Side-chain replacements in an antibody Fv modelled against a DUF2188 domain-containing protein

The target is a DUF2188 domain-containing protein from a Deltaproteobacteria bacterium.

Target sequence: MPEIKARIFEGHKFMWDGKEYPDQEQALKALKAYQEQNFEAKLVEEEGIFHIYTRRLVKEVVVEGKS

Starting Fv, numbered sequentially along each chain: VH: QVQLPESGPRLVKPSETLSLTCSVSGESINLEDLYWTWIRQHPGKGLEWIGNIYYNGRTDYSPSLKTRLTISIDTSKNQFYLRLNSATAADTAVYYCARGVGSFSSRGPIYYGMDVWGQGTTVTVSS VL: DIVMTQSPLSLPVTPGEPASISCRSSQSFLKKKRKGLADWYLQKPGQSPQLLIYLTLLRASGVPDRFSGSGSGTYFTLKISRVEAEDVGVYYCMQSFNRTFTFGQGTKVEIK

This is the structural model for those sequences.
């Protein structure tokens, strides 16, 4: 039964995506796909299974300038 | 915004202890998923990892420096420290502190890189 | 001890052209189900290092998409699809193994 799981990374709450990844290569591809979709994502390995925890990244439009 | 200024004496005499402080601002040092790092760079050379410390005081040290090295943390001051005993001219370098993120489990850590670095401080070991 | 070997050590580039840097680990990271992973750092002239790529594939926050990483195990590549003048500096790969970190010797990228 998939449950809502959360973990804290960098002081922010990340939510489990509900999937189990038995393969590091596939987990890394999923991690990259989340990043491309404006999520922050963290990979954890427990007992040979990879879990991905995500947080939606809220983007601000950056106007040109140095500061 | 997280900042990591390094501080300490810039001139150290041979055989004395090299001591540096990294002051963390903008974030608590007392977070389970973070690790705090010392790195140095000799003149004209590349980066050399010194060691890591975690919120709970656990350390991991470079094997080449381990016998002279102590890294410590004070969560109440939001600082971590480097001590390198018996300094020689070979310890002359720019010293950086840095922050990294990791996930820690029974299978061991996954390290996500060191994403925040201090500005670096030059330490010269000379008579 | 782990050695991370970068190639080339010096890389003169022309702005607008692609660039590629490789990094090879002396250690096979085949324990259990984990294969070796690498980070990439850039140190621009007069600056502290900055993280470009972590976990071999992922760009750090604020890193332009012209930077990409690939590889697995013991061989890793950083690519810049179109070099810009601000990309000059020394590039370092880094790998963790048994809770210790090892940097490559660096690749100096400069404008020809």
């Amino acid at each position: 039964m998939p449950e809502i799981k959360a973990r804290i990374f960098e002081g922010h709450k990340f939510m489990w995506d509900g999937k189990e990844y038995p393969d590091q290569e596939q987990a890394l591809k999923a991690l990259k796909a989340y990043q491309e979709q404006n999520f922050e994502a963290k990979l954890v390995e427990e007992e040979g299974i990879f879990h991905i925890y995500t947080r939606r990244l809220v983007k601000e439009v950056v106007v040109e300038g140095k500061s | 915004q997280v900042q990591l200024p390094e501080s300490g004496p810039r001139l150290v005499k041979p055989s004395e202890t090299l001591s540096l402080t990294c002051s963390v601002s903008g974030e608590s040092i007392n977070l389970e998923d973070l690790y705090w790092t010392w790195i140095r760079q000799h003149p004209g050379k590349g980066l050399e990892w010194i060691g890591n410390i975690y919120y709970n005081g656990r350390t991991d040290y470079s094997p080449s420096l381990k016998t002279r090295l102590t890294i410590s943390i004070d969560t109440s001051k939001n600082q971590f420290y480097l001590r390198l005993n018996s300094a020689t001219a070979a310890d002359t370098a720019v010293y950086y502190c840095a922050r990294g993120v990791g996930s820690f489990s029974s299978r061991g850590p996954i390290y996500y890189g060191m994403d925040v670095w201090g500005q670096g401080t030059t330490v010269t070991v000379s008579s | 001890d782990i050695v991370m070997t970068q190639s080339p050590l010096s890389l003169p580039v022309t702005p607008g052209e692609p660039a590629s840097i490789s990094c090879r680990s002396s250690q096979s990271f085949l324990k259990k189900k984990r294969k070796g992973l690498a980070d990439w750092y850039l140190q621009k002239p007069g600056q502290s290092p900055q993280l470009l790529i972590y976990l071999t594939l992922l760009r750090a926050s604020g890193v332009p998409d012209r930077f990409s990483g690939s590889g697995s195990g013991t061989y890793f590549t950083l690519k810049i699809s179109r070099v810009e003048a601000e990309d000059v500096g020394v590039y370092y790969c880094m790998q963790s193994f048994n809770r210790t970190f090892t940097f490559g010797q660096g690749t100096k990228v400069e404008i020809k």

All structures and binding effects here are model predictions, and experiments might show something different.

Step 1. The binder bearing heavy-chain p.Arg99Trp is predicted to fall far short of the running best, at this point the starting design. Arg99, in CDR-H3, forms a salt bridge with Glu10 in a target loop, whereas the uncharged tryptophan finds no stable contact. A hydrogen bond from the light-chain Arg59 backbone to target Gln35 also disappears. Leaving Glu10 without its positive partner is the likely cost, and Arg99 stays.

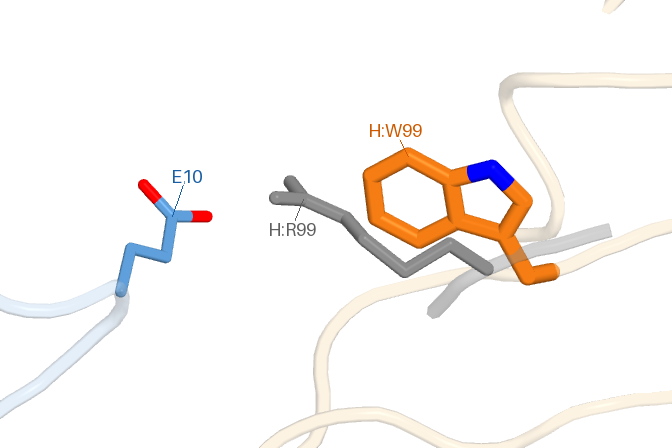
Heavy-chain p.Arg99Trp beside target Glu10, with the old side chain in gray, the new one in orange and the target in blue. Dashes in these pictures mark polar contacts in a single prediction; the description keeps to bonds found in a majority of the models.

Step 2. Next to the running best, the heavy-chain p.Tyr112Trp variant is predicted to bind about equally well. Tyr112, in CDR-H3, lies against Lys42 on a target strand and hydrogen-bonds to the backbone of target Leu43. Tryptophan keeps both interactions and spreads onto target Phe9 and Leu43. The site apparently accommodates a larger ring without rewarding it, so the replacement is not carried forward.

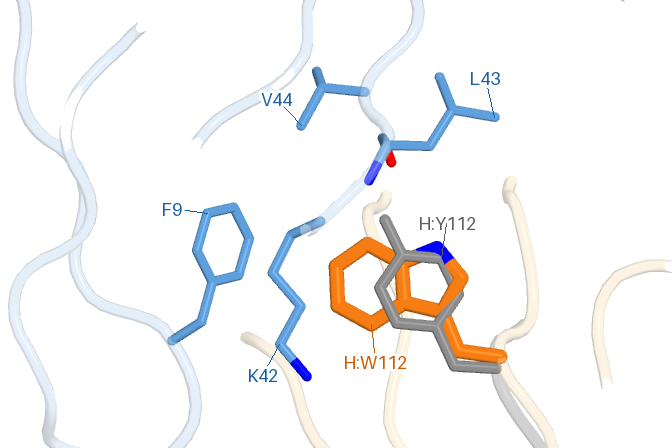
Heavy-chain p.Tyr112Trp with target Phe9, Lys42, Leu43 and Val44.

Step 3. Under heavy-chain p.Arg107Thr, predicted affinity for the target goes up. Arg107, in CDR-H3, rests along target Glu45, Glu46 and Glu47, where a strand runs into a loop, but forms no salt bridge with them. Threonine still touches Glu45 and adds a hydrogen bond to the Glu47 backbone, while light-chain Lys33 loses its bond to the backbone of target Gly48. A short hydroxyl side chain may suit this spot because it engages the main chain with less flexibility to give up. This variant becomes the running best.

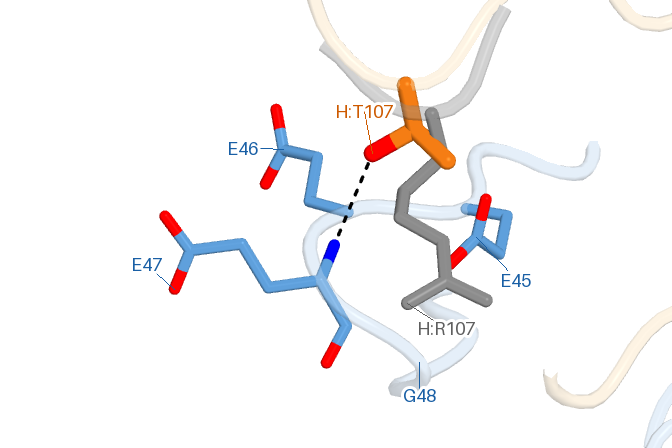
Heavy-chain p.Arg107Thr with target Glu45, Glu46, Glu47 and Gly48.

Step 4. Modelling of heavy-chain p.Ile110Val against the target places it below the running best. Ile110, in CDR-H3, covers the target strand residues Leu43 and Val44; valine, one carbon smaller, reaches only Leu43. Heavy-chain Ser103 also loses its hydrogen bond to the Leu43 backbone, although light-chain Leu37 gains contact with target Leu28. The fuller side chain probably helps seat the loop on this hydrophobic stretch, and Ile110 is retained.

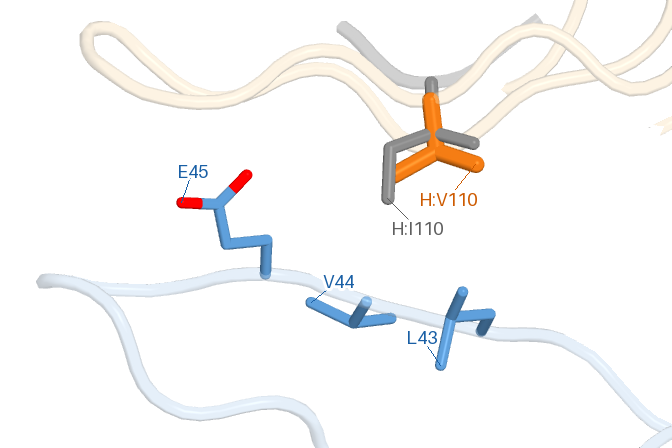
Heavy-chain p.Ile110Val with target Leu43, Val44 and Glu45.

Step 5. The binder bearing light-chain p.Leu57Ile performs like the running best in the prediction. Leu57, in CDR-L2, sits against Leu28 on the target helix, and isoleucine touches both Leu28 and Lys32. The two isomers offer similar nonpolar bulk, which may be why the added contact makes little difference. Leu57 stays.

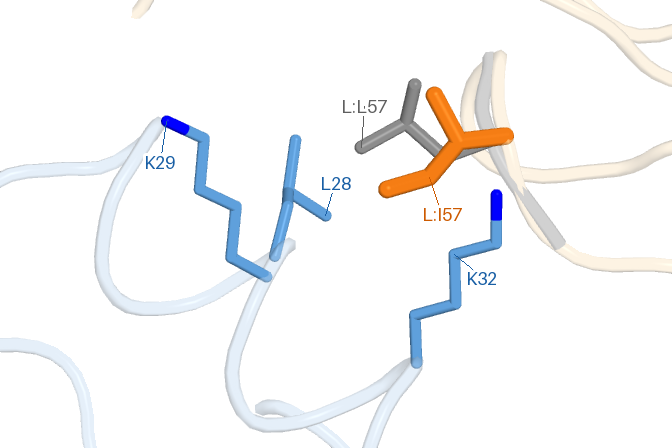
Heavy and light chains aside, this close-up shows light-chain p.Leu57Ile with target Leu28, Lys29 and Lys32.

Step 6. Compared with the running best, the heavy-chain p.Val101Ile variant is expected to bind about as well. Both side chains lie against target Glu10 from CDR-H3, and the only addition is a contact between heavy-chain Ser105 and target Glu46. An extra nonpolar carbon seems to offer little beside a charged residue, and the replacement is set aside.

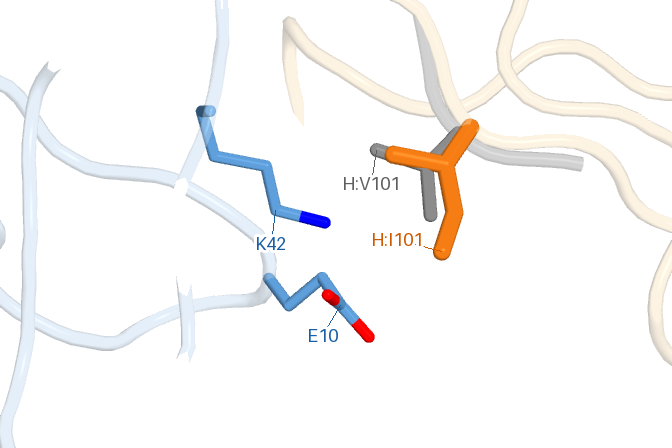
Heavy-chain p.Val101Ile with target Glu10 and Lys42.

Step 7. With light-chain p.Leu58Met, computed affinity rises. Leucine and methionine at this CDR-L2 position touch the same target helix residues, Leu31, Lys32 and Gln35, and a hydrogen bond from light-chain Tyr54 to Gln35 is lost. The contacts therefore do not explain the gain, though the unbranched, flexible methionine may follow the helix surface more closely. Met58 joins heavy-chain Thr107 in the running best.

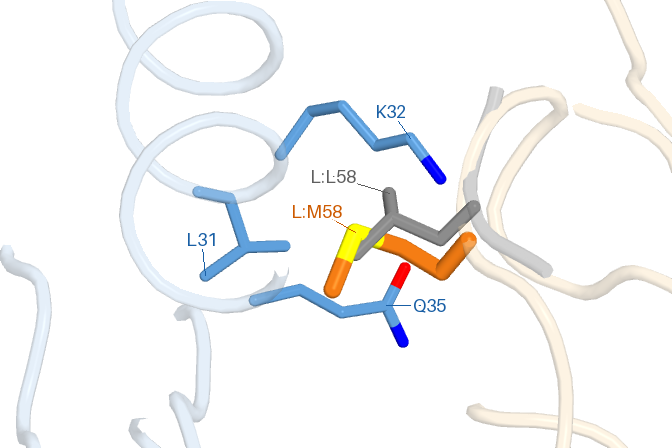
Light-chain p.Leu58Met with target Leu31, Lys32 and Gln35.

Step 8. The prediction for heavy-chain p.Tyr112Gly puts it below the running best. Glycine gives up both the packing on target Lys42 and the hydrogen bond to the Leu43 backbone. Other CDR-H3 contacts rearrange: heavy-chain Ser103 and Ile110 leave target Val44, and heavy-chain Ser105 loses its bond to the target Glu45 backbone. Heavy-chain Thr107, Pro109 and Ile110 pick up interactions with target Arg7, Phe9 and Leu43, respectively, but these do not appear to compensate. A ring at position 112 probably steadies the loop on the strand, and tyrosine is kept.

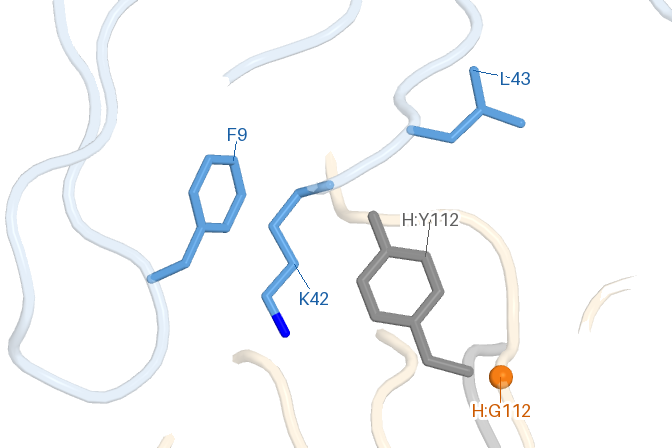
Heavy-chain p.Tyr112Gly with target Phe9, Lys42 and Leu43.

Step 9. The binder bearing heavy-chain p.Val101Gln is modelled as roughly matching the running best. Glutamine keeps valine's packing on target Glu10 and adds a hydrogen bond to it. However, heavy-chain Arg99 loses its salt bridge, and heavy-chain Asp33 in CDR-H1 loses both its contact with target Phe9 and its bond to the Glu10 backbone. The new bond seems to substitute for existing interactions instead of adding to them. Val101 remains.

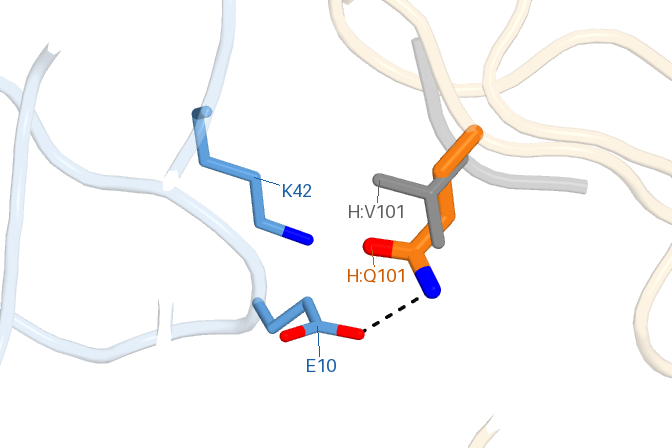
Heavy-chain p.Val101Gln with target Glu10 and Lys42.

Step 10. Next to the running best, the heavy-chain p.Gly102Ala variant shows much the same predicted binding. Gly102, in CDR-H3, only grazes target Phe9, and alanine makes no lasting contact. Heavy-chain Ser105 and Ser106 gain interactions with target Glu45, while heavy-chain Ile110 and the light-chain Arg34 salt bridge let go of it, and heavy-chain Ser103 leaves target Val44. These exchanges appear to cancel, and the replacement is not adopted.

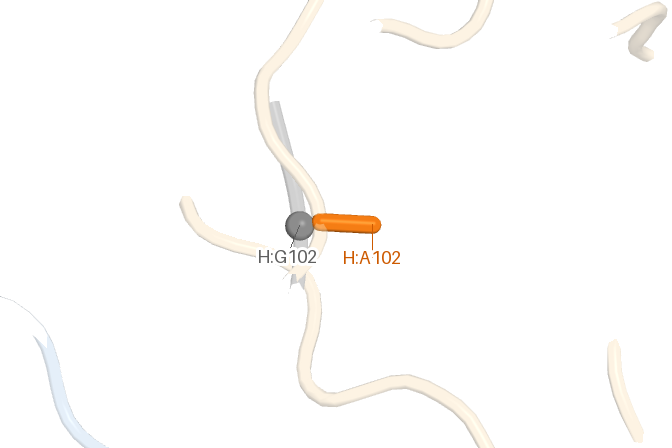
Heavy-chain p.Gly102Ala, with no target residue near enough to be drawn.

Step 11. Under light-chain p.Arg34Asp, predicted affinity goes down. Arg34, in CDR-L1, lies against target Glu45 and forms a salt bridge with it. Aspartate makes no persistent contact, and the bridge between heavy-chain Arg99 and target Glu10 is lost too. Since step 10 tolerates loss of the Glu45 bridge, the penalty may also reflect placing a negative charge near this acidic stretch. Arg34 is retained.

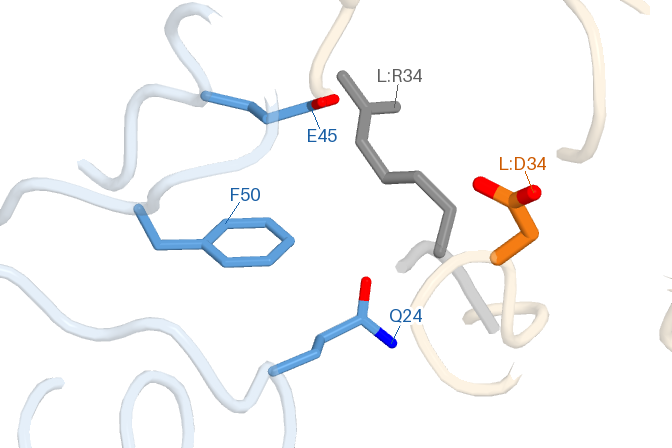
Light-chain p.Arg34Asp with target Gln24, Glu45 and Phe50.

Step 12. Modelling of heavy-chain p.Arg99Ala places it far below the running best. Alanine has neither the reach nor the charge to pair with target Glu10, and the salt bridge vanishes with no other contact changing. A small residue thus fails as the bulky tryptophan does, which points to the missing arginine more than to crowding. The running best is unchanged.

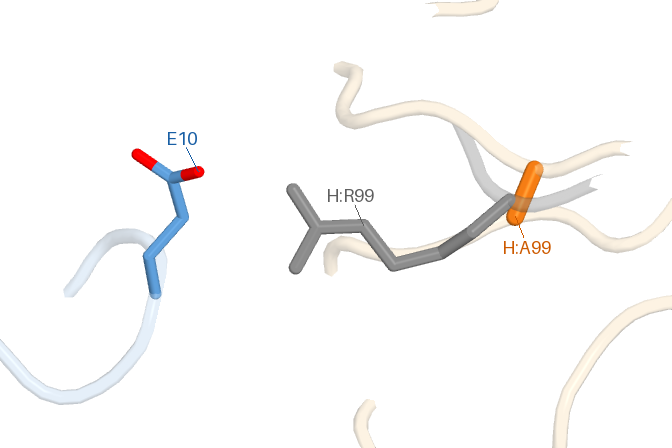
Heavy-chain p.Arg99Ala with target Glu10.

Step 13. The binder bearing heavy-chain p.Arg99Asp is predicted to underperform the running best by a wide margin. The salt bridge to target Glu10 gives way to no stable contact, and light-chain Lys33 comes off target Gly48. Aspartate may repel Glu10, but the neutral replacements also fare very poorly, so the shared cause is probably the removal of a long, positive side chain. Arg99 is kept.

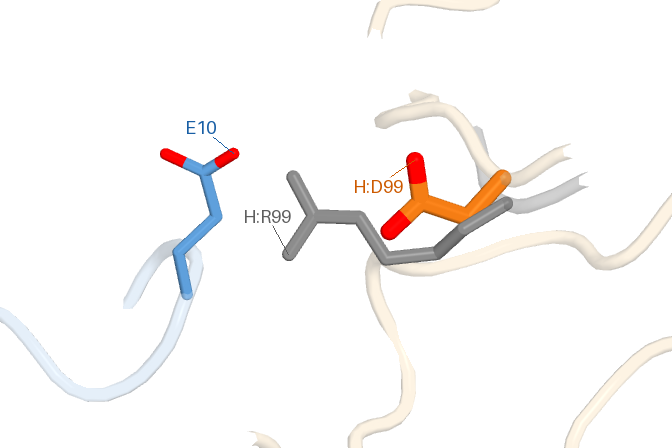
Heavy-chain p.Arg99Asp with target Glu10.

Step 14. Relative to the running best, the heavy-chain p.Asp115Gly variant is computed to bind about equally well. Asp115, in CDR-H3, holds a negative charge close to target Glu10, and glycine removes it without forming any contact. The repulsion may be mild, perhaps because heavy-chain Arg99 offsets it. The replacement is not carried forward.

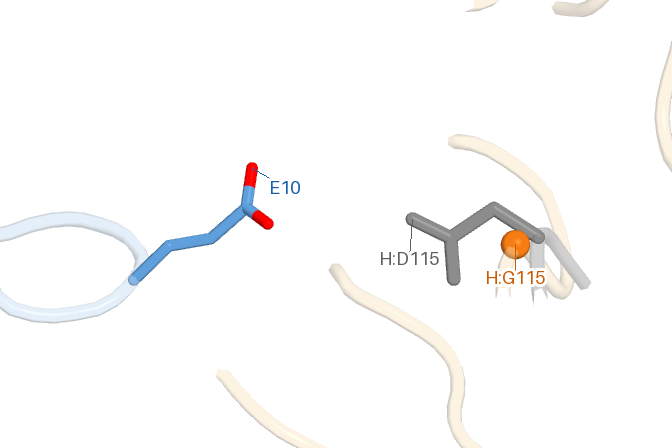
Heavy-chain p.Asp115Gly with target Glu10.

Step 15. With heavy-chain p.Tyr112His, predicted affinity increases. Histidine preserves tyrosine's packing on target Lys42 and its hydrogen bond to the Leu43 backbone, and also rests against Leu43. Nearby, heavy-chain Val101 reaches target Lys42, heavy-chain Ser103 touches target Phe9, and the heavy-chain Phe104 backbone bonds to target Arg7. Tryptophan also touches Leu43 without benefit, so the gain more plausibly comes from a compact ring that keeps the hydrogen bond while letting the loop settle closer. This variant becomes the running best.

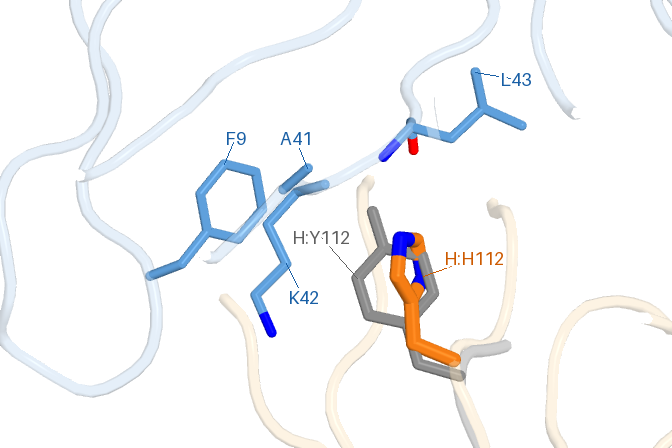
Heavy-chain p.Tyr112His with target Phe9, Ala41, Lys42 and Leu43.

The best design overall carries heavy-chain p.Arg107Thr and p.Tyr112His together with light-chain p.Leu58Met. It is predicted to bind far better than the starting Fv, and its interface is modelled with confidence.

Final sequence: VH: QVQLPESGPRLVKPSETLSLTCSVSGESINLEDLYWTWIRQHPGKGLEWIGNIYYNGRTDYSPSLKTRLTISIDTSKNQFYLRLNSATAADTAVYYCARGVGSFSSTGPIYHGMDVWGQGTTVTVSS VL: DIVMTQSPLSLPVTPGEPASISCRSSQSFLKKKRKGLADWYLQKPGQSPQLLIYLTLMRASGVPDRFSGSGSGTYFTLKISRVEAEDVGVYYCMQSFNRTFTFGQGTKVEIK

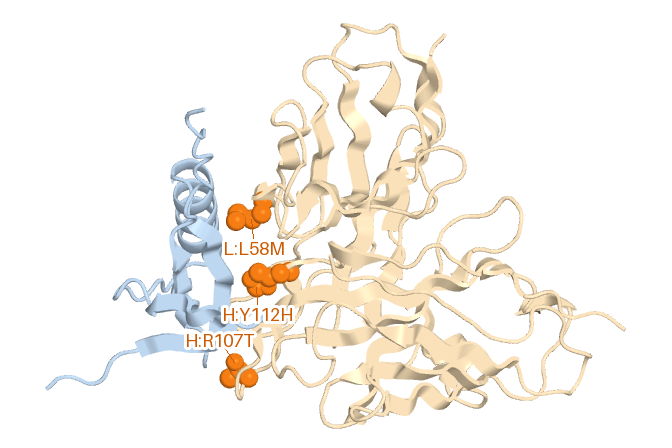
The final complex, with the target in pale blue, the binder in pale orange and the side chains that differ from the start as orange spheres.

The predictions favor a binder that pairs with the target's glutamates and fits closely along its strand and helix. The strongest preference is for arginine at heavy-chain position 99, facing target Glu10; tryptophan, alanine and aspartate are all heavily penalized there. Light-chain position 34, facing target Glu45, likewise favors arginine over an acidic residue.

Along target Lys42 to Glu47, the models favor a compact, hydrogen-bonding ring at heavy-chain position 112, the full hydrophobic reach of isoleucine at 110, and a short hydroxyl side chain at 107 that engages the target backbone. On the helix, they prefer methionine at light-chain position 58 and accept either leucine or isoleucine at 57. The replacements tried at heavy-chain positions 101, 102 and 115 make little predicted difference. The changes to avoid are removing Arg99, reversing the charge opposite target Glu45, trimming Ile110 and stripping the side chain from position 112.